# Side-chain swaps in a minibinder against UPF0102 protein HRbin30_01740

The target is the bacterial UPF0102 protein HRbin30_01740.

Target sequence: MRRKATSAATGAVGEAIACRFLESRGYRVIDRNVFCRAGELDLVAWQGDTLVFVEVKTRTSEGLRATVESVHPGKQRRLLRAAEAYLARAGLCPRETRFDVVIVTGVGEETSCTLIIGAFEDRH

Starting binder sequence: MEELMKMPEERFKKLVSFLRKILEGEEREKLEKAVEEAERNGGLPMDFLDEMEEYIQKKHPEELERFYRIVFGLR

Predicted complex (target, then binder):
Amino acid sequence: MRRKATSAATGAVGEAIACRFLESRGYRVIDRNVFCRAGELDLVAWQGDTLVFVEVKTRTSEGLRATVESVHPGKQRRLLRAAEAYLARAGLCPRETRFDVVIVTGVGEETSCTLIIGAFEDRH
Amino acid sequence: MEELMKMPEERFKKLVSFLRKILEGEEREKLEKAVEEAERNGGLPMDFLDEMEEYIQKKHPEELERFYRIVFGLR
Repeated sequence: MRRKATSAATGAVGEAIACRFLESRGYRVIDRNVFCRAGELDLVAWQGDTLVFVEVKTRTSEGLRATVESVHPGKQRRLLRAAEAYLARAGLCPRETRFDVVIVTGVGEETSCTLIIGAFEDRH
Repeated sequence: MEELMKMPEERFKKLVSFLRKILEGEEREKLEKAVEEAERNGGLPMDFLDEMEEYIQKKHPEELERFYRIVFGLR
């Protein structure tokens, strides 16, 4: 078995926490760790008639720098393209789509989540 | 060498305005010193921003979402 967590394994703890948090907020998570040609999608969820693509960021002891790099505009563009590929492949035509971010902070019982609704703007 | 968070002038002003509304007493004084230095150096120290994140999480958790939106340049 693997001795060191991959980036996917490290993110899996944060994603599980985020998934439970989102479900407590009325989201229905339908997909996780989706790999598309344009990039990866962490979580895909319904909130009512809106299909939401959720990026999960786990804050580490390294501070805000790591999180800033993970939401850079270049990453945002790749996420938009991945979401388009997902919709086409799944054959979904939601009334609206949206991109949210969940910041997971702390460890163990002191873990908390901050939800940033509509974090990325796709100019129509 | 202290690492700086560089950001567009509009975002910097928005962040400072936001922090001025929520910080009081000693924390407000720390902000004003950091702002004075940042105007000369072109950015706020990342350590200061980490301290502000921790403060807001503890004292004003309802403001944490807005803090992140401003710092990360999100909607």

All structures and binding effects described here were predicted by computation, and none was measured.

Step 1. The swap E53Y was a predicted setback against the baseline, the best design so far and at this point the starting one. The glutamate had packed against target R59 and L64 and formed a salt bridge with R59. Tyrosine stayed against R59 and hydrogen-bonded to target T105, but probably could not make up for the lost charge pairing. Binder F67 also left target L64, and binder R75 stopped packing against target E121.

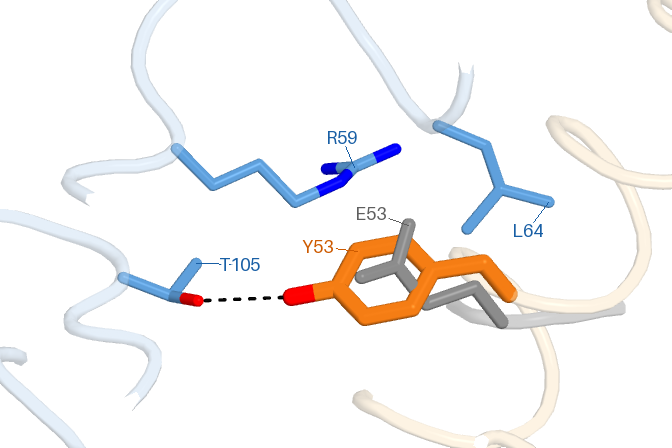
E53Y is shown near target R59, L64 and T105, with the old side chain gray, the new one orange and target residues blue. Each close-up shows one of several predicted models, with close polar atoms joined by dashes; the text follows the consensus of the predictions, so the two can differ.

Step 2. The binder was altered by Q57R, and its predicted grip stayed about as it was. Glutamine, in the binder's third helix, had hydrogen-bonded to T105 and S112 on the target's strands. Arginine only rested against T105, so those bonds appeared dispensable when another contact replaced them.

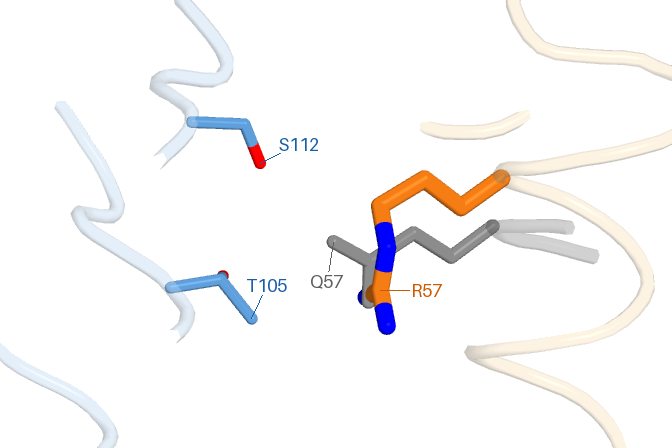
Q57R is shown with target T105 and S112.

Step 3. The variant carrying L64F and F72I was predicted to bind more weakly than the baseline. In the binder's fourth helix, L64 had only grazed target T114, whereas F72 had lain against target L64, T67, V68 and V71. The variant could not be placed on the target with confidence, and neither swap could be blamed individually.

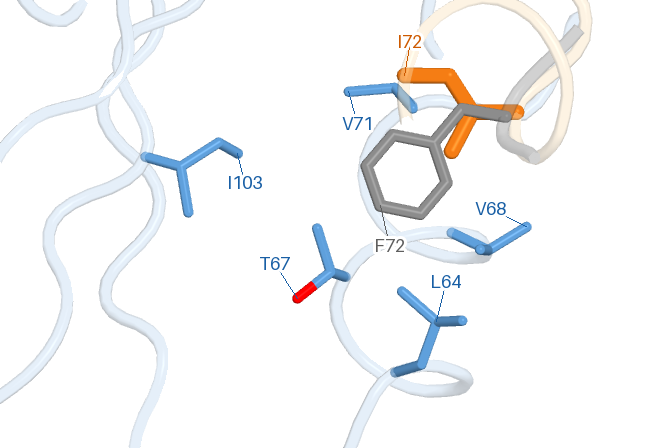
F72I is shown with target L64, T67, V68, V71 and I103.

Step 4. M5H with L23A, set against the baseline, gave a near tie in computed binding. Histidine packed against target V68 as methionine had, and binder position 23, in a loop, made no lasting target contact in either form.

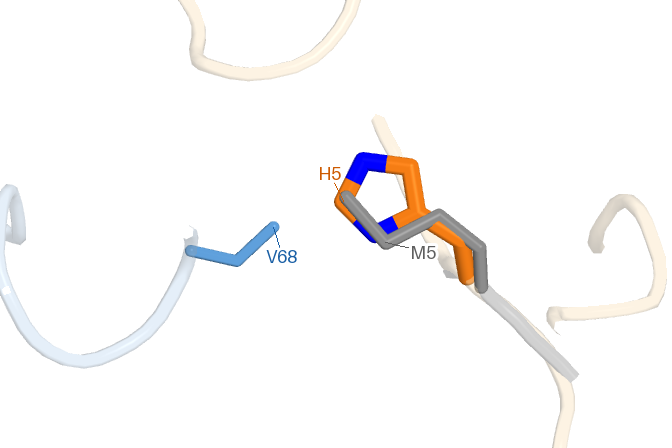
M5H is shown with target V68.

Step 5. In this binder, E53Q and Y68E together sharply reduced predicted binding, and no reliable pose emerged. The first swap removed the charge that paired with target R59. The second put a carboxylate where a ring had lain against target L64, I103, T114 and I116. Burying charge on such a largely nonpolar surface is usually costly, though this step did not separate the two effects.

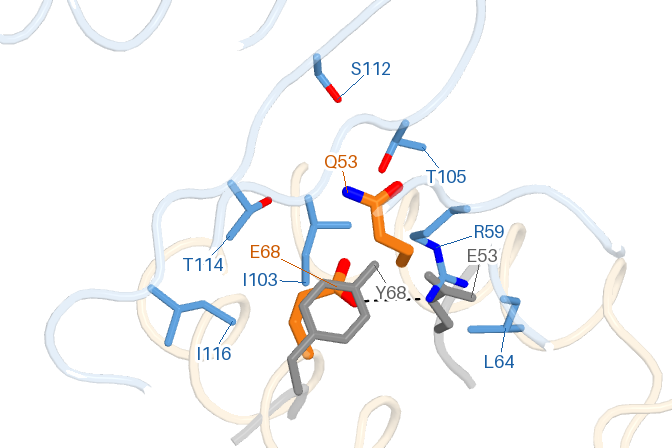
Y68E and E53Q are shown with target R59, L64, I103, T105, S112, T114 and I116.

Step 6. When Y68L was applied alone, predicted binding fell steeply, again without a dependable pose. Leucine preserved nonpolar character, so greasiness was evidently not enough. The reach and flat face of tyrosine were probably needed to span target L64 and the strand residues I103, T114 and I116.

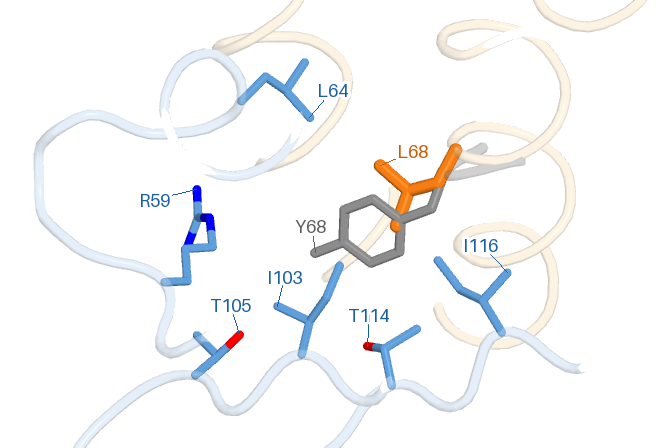
Y68L is shown with target R59, L64, I103, T105, T114 and I116.

Step 7. E65I amounted to a setback in predicted binding. The binder's glutamate had brushed the target from T114 to I117, and isoleucine brushed only T114 and L115. Farther along, binder R75 lost its packing and salt bridge with target E121, which suggested an indirect cost.

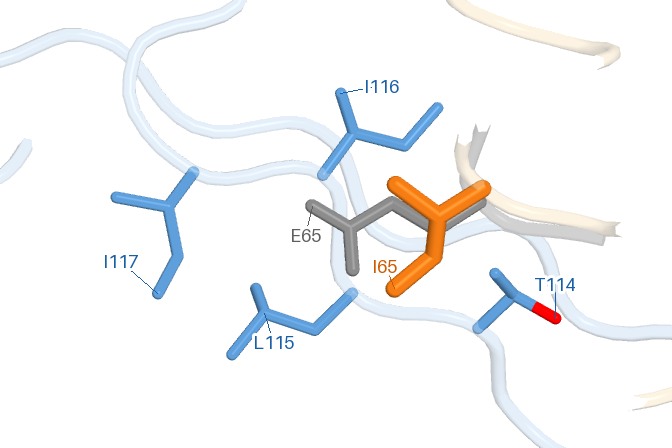
E65I is shown with target T114, L115, I116 and I117.

Step 8. The swap M46F tightened the binder's modelled grip and entered the baseline. Methionine, in the third helix, had packed against target L64 and R65. Phenylalanine kept these contacts and reached target V68 as well. A broad, rigid ring plausibly covered the nonpolar face of this target helix better than a flexible chain did.

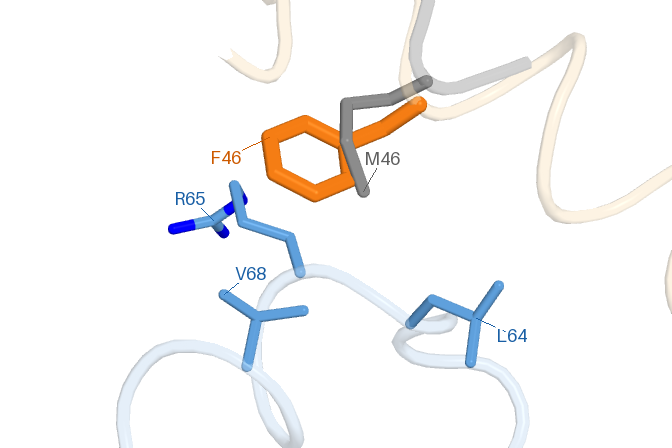
M46F is shown with target L64, R65 and V68.

Step 9. The E3K variant was predicted to bind roughly on par with the baseline. Lysine still packed against target R65, but it replaced a salt bridge with two positive charges close together. Tolerance of this reversal suggested that the pairing, on a loop near the binder's N-terminus, contributed little.

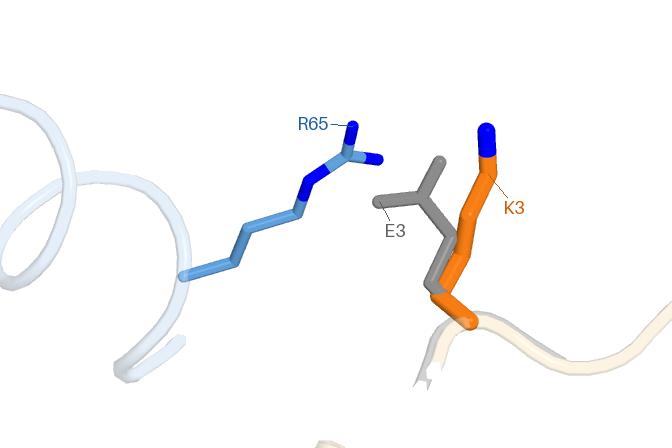
E3K is shown with target R65.

Step 10. Between F46H and the baseline, the computed advantage lay with the baseline. Phenylalanine had covered target L64, R65 and V68, whereas the smaller, more polar histidine only skimmed R65. Binder L49 came against target L64, but binder E53 lost that contact and binder F72 lost target V71. The site seemed to need nonpolar surface, which a ring alone did not guarantee.

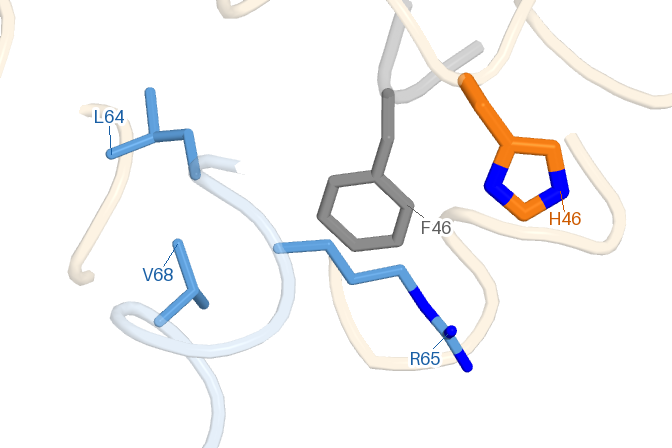
F46H is shown with target L64, R65 and V68.

Step 11. L74W made little difference to predicted binding. Leucine, in the binder's C-terminal loop, had packed against target I116 and A119, and tryptophan added target V71, V101 and I103. Binder F72 meanwhile lost V71, so the large ring may partly have taken over its neighbour's role.

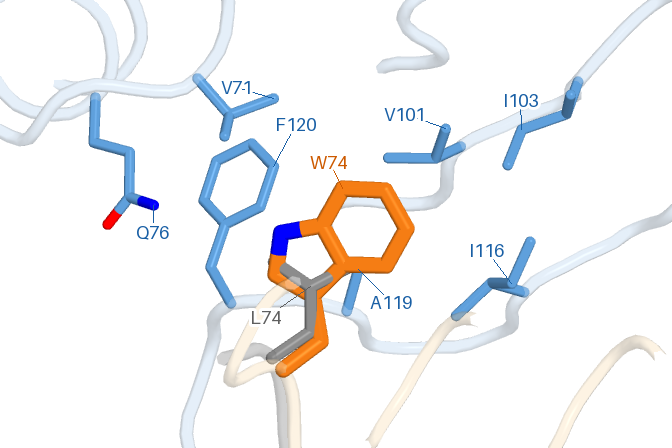
L74W is shown with target V71, Q76, V101, I103, I116, A119 and F120.

Step 12. With L49I and Q57A applied together, predicted binding went down. Binder position 49 lay only lightly against target L64 before and after. Alanine at 57 could not hydrogen-bond to target T105 and S112 and, unlike the earlier arginine, offered no steady contact instead. Binder F46 also slipped off target L64. Either swap could have been responsible.

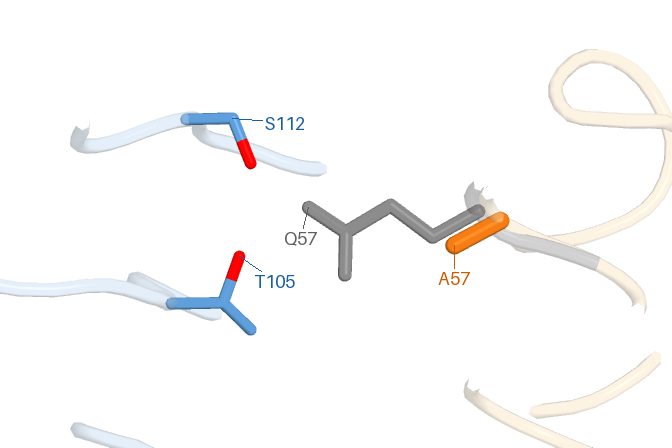
Q57A is shown with target T105 and S112.

Step 13. E53Y, repeated on the baseline containing F46, was a predicted setback. Tyrosine packed against target R59 and T105, but gave up the R59 salt bridge and the contact with target L64. Binder Q57 also lost its hydrogen bonds to target T105 and S112. The recurring result strengthened the case for an acid facing R59.

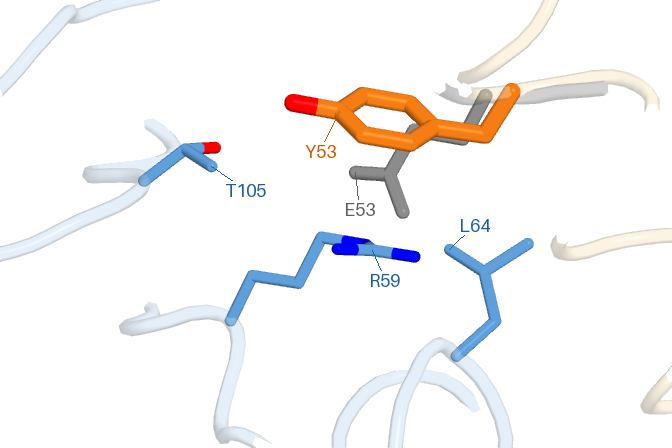
E53Y is shown with target R59, L64 and T105.

Step 14. The binder was altered by F72L, which tightened its predicted grip, and the swap was carried forward. Leucine retained target T67, V68 and V71 but relinquished target L64, against which binder Y68 now packed, having lacked that contact in the preceding baseline. The smaller side chain may have left the tyrosine more room to settle.

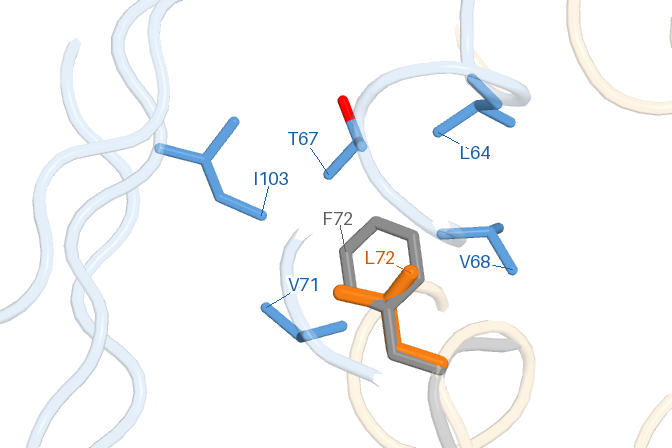
F72L is shown with target L64, T67, V68, V71 and I103.

Step 15. The L64M variant bound about as well as the baseline in the prediction. Both side chains at this binder position merely grazed target T114, consistent with a peripheral site where similar nonpolar residues were interchangeable.

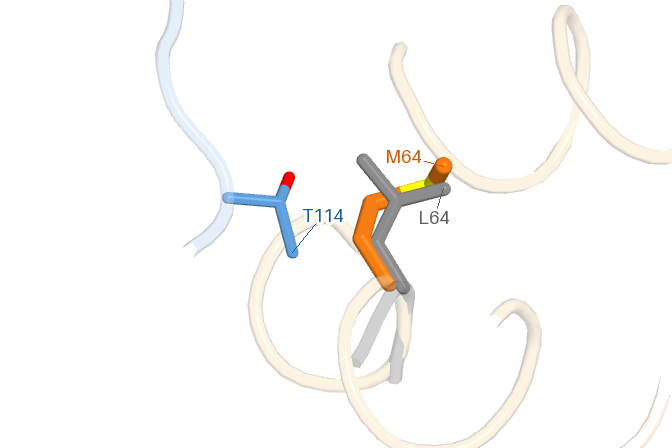
L64M is shown with target T114.

Step 16. E3Q against the baseline was close to a tie in modelled binding. Glutamine kept the packing against target R65 and exchanged the salt bridge for a hydrogen bond. Acidic, basic and neutral residues had now all served about equally at binder position 3.

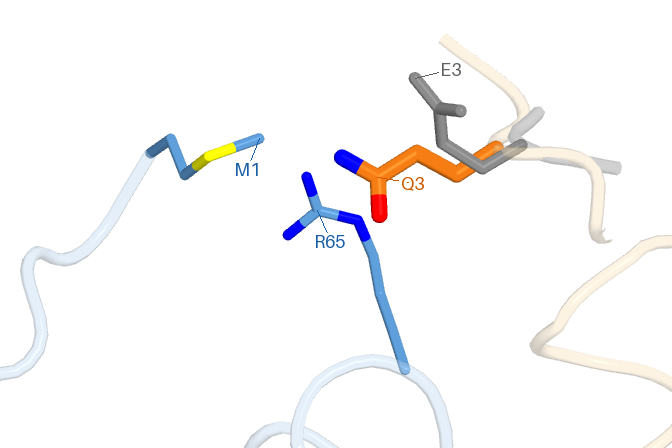
E3Q is shown with target M1 and R65.

Step 17. In this binder, L74I reduced predicted binding. Isoleucine held on to target A119 but lost target I116, which both leucine and tryptophan had reached. Binder R75 also lost its packing and salt bridge with target E121. Branching close to the backbone may have shortened the side chain's reach and shifted the tail.

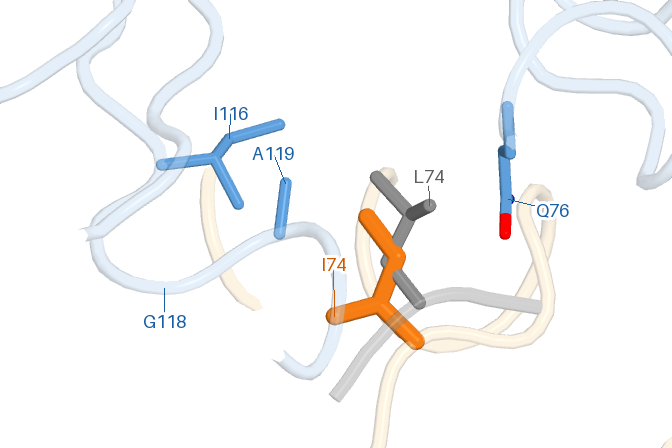
L74I is shown with target Q76, I116, G118 and A119.

Step 18. When F46Y was applied, expected binding stayed nearly flat. Tyrosine packed against target L64 and R65, just as phenylalanine did in this baseline. The shared six-membered ring apparently did the work, and the hydroxyl brought no evident benefit.

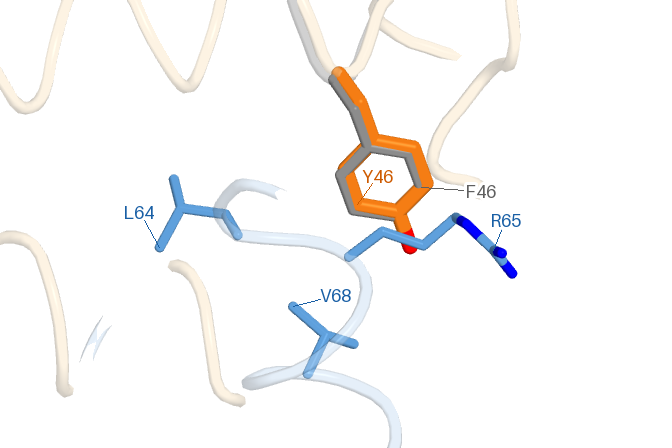
F46Y is shown with target L64, R65 and V68.

Step 19. M5H with K13E was a predicted improvement, and both swaps were kept. Histidine again took over methionine's contact with target V68, while position 13, in the binder's first helix, had no persistent target contact before or after. Binder L74 gained packing against target V71. The contacts did not explain how the swaps produced this gain, and since M5H had been tried earlier only with another partner, neither could take sole credit.

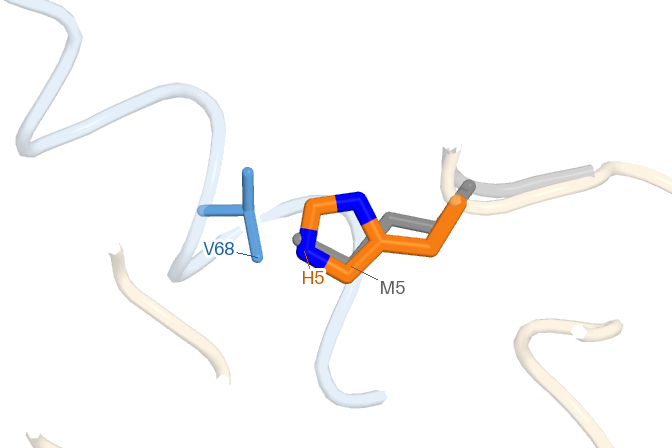
M5H is shown with target V68.

The design from step 19 was the best overall. It carried M5H, K13E, M46F and F72L, had a confidently modelled interface, and was predicted to bind far better than the starting design.

Final binder sequence: MEELHKMPEERFEKLVSFLRKILEGEEREKLEKAVEEAERNGGLPFDFLDEMEEYIQKKHPEELERFYRIVLGLR

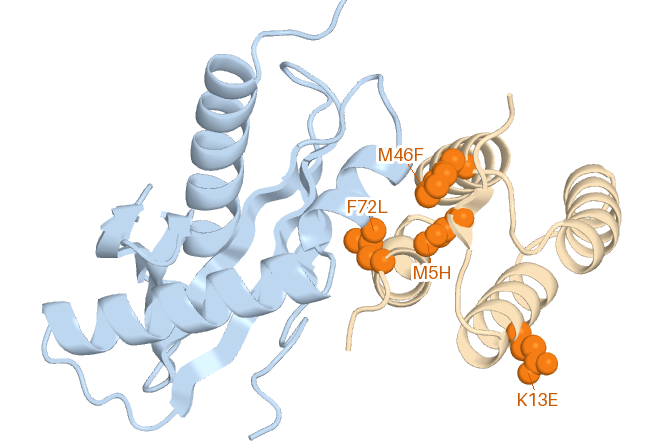
The final complex is shown with the target pale blue, the binder pale orange and the side chains that differ from the start as orange spheres.

For this target, the predictions favored close-fitting nonpolar side chains over the helical surface from L64 to V71 and the neighbouring strands. Binder position 68 was the most sensitive, and called for tyrosine to bridge target L64, I103, T114 and I116. Position 46 did best with phenylalanine or tyrosine against target L64 and R65, and position 72 preferred leucine to phenylalanine against target T67, V68 and V71. Position 74 needed enough reach for target I116, which leucine or tryptophan supplied.

Among polar contacts, the predictions favored glutamate at binder position 53 facing target R59, and a tail that kept binder R75 against target E121. Position 57 accepted glutamine or arginine beside target T105, and the charge at position 3 mattered little. Binder D50 and R69 hydrogen-bonded to the target's backbone and binder F67 packed against target L64, but none of them was varied. The swaps to avoid, on these predictions, were leucine and probably an acid at 68, histidine at 46, tyrosine at 53, and isoleucine at 65 or 74.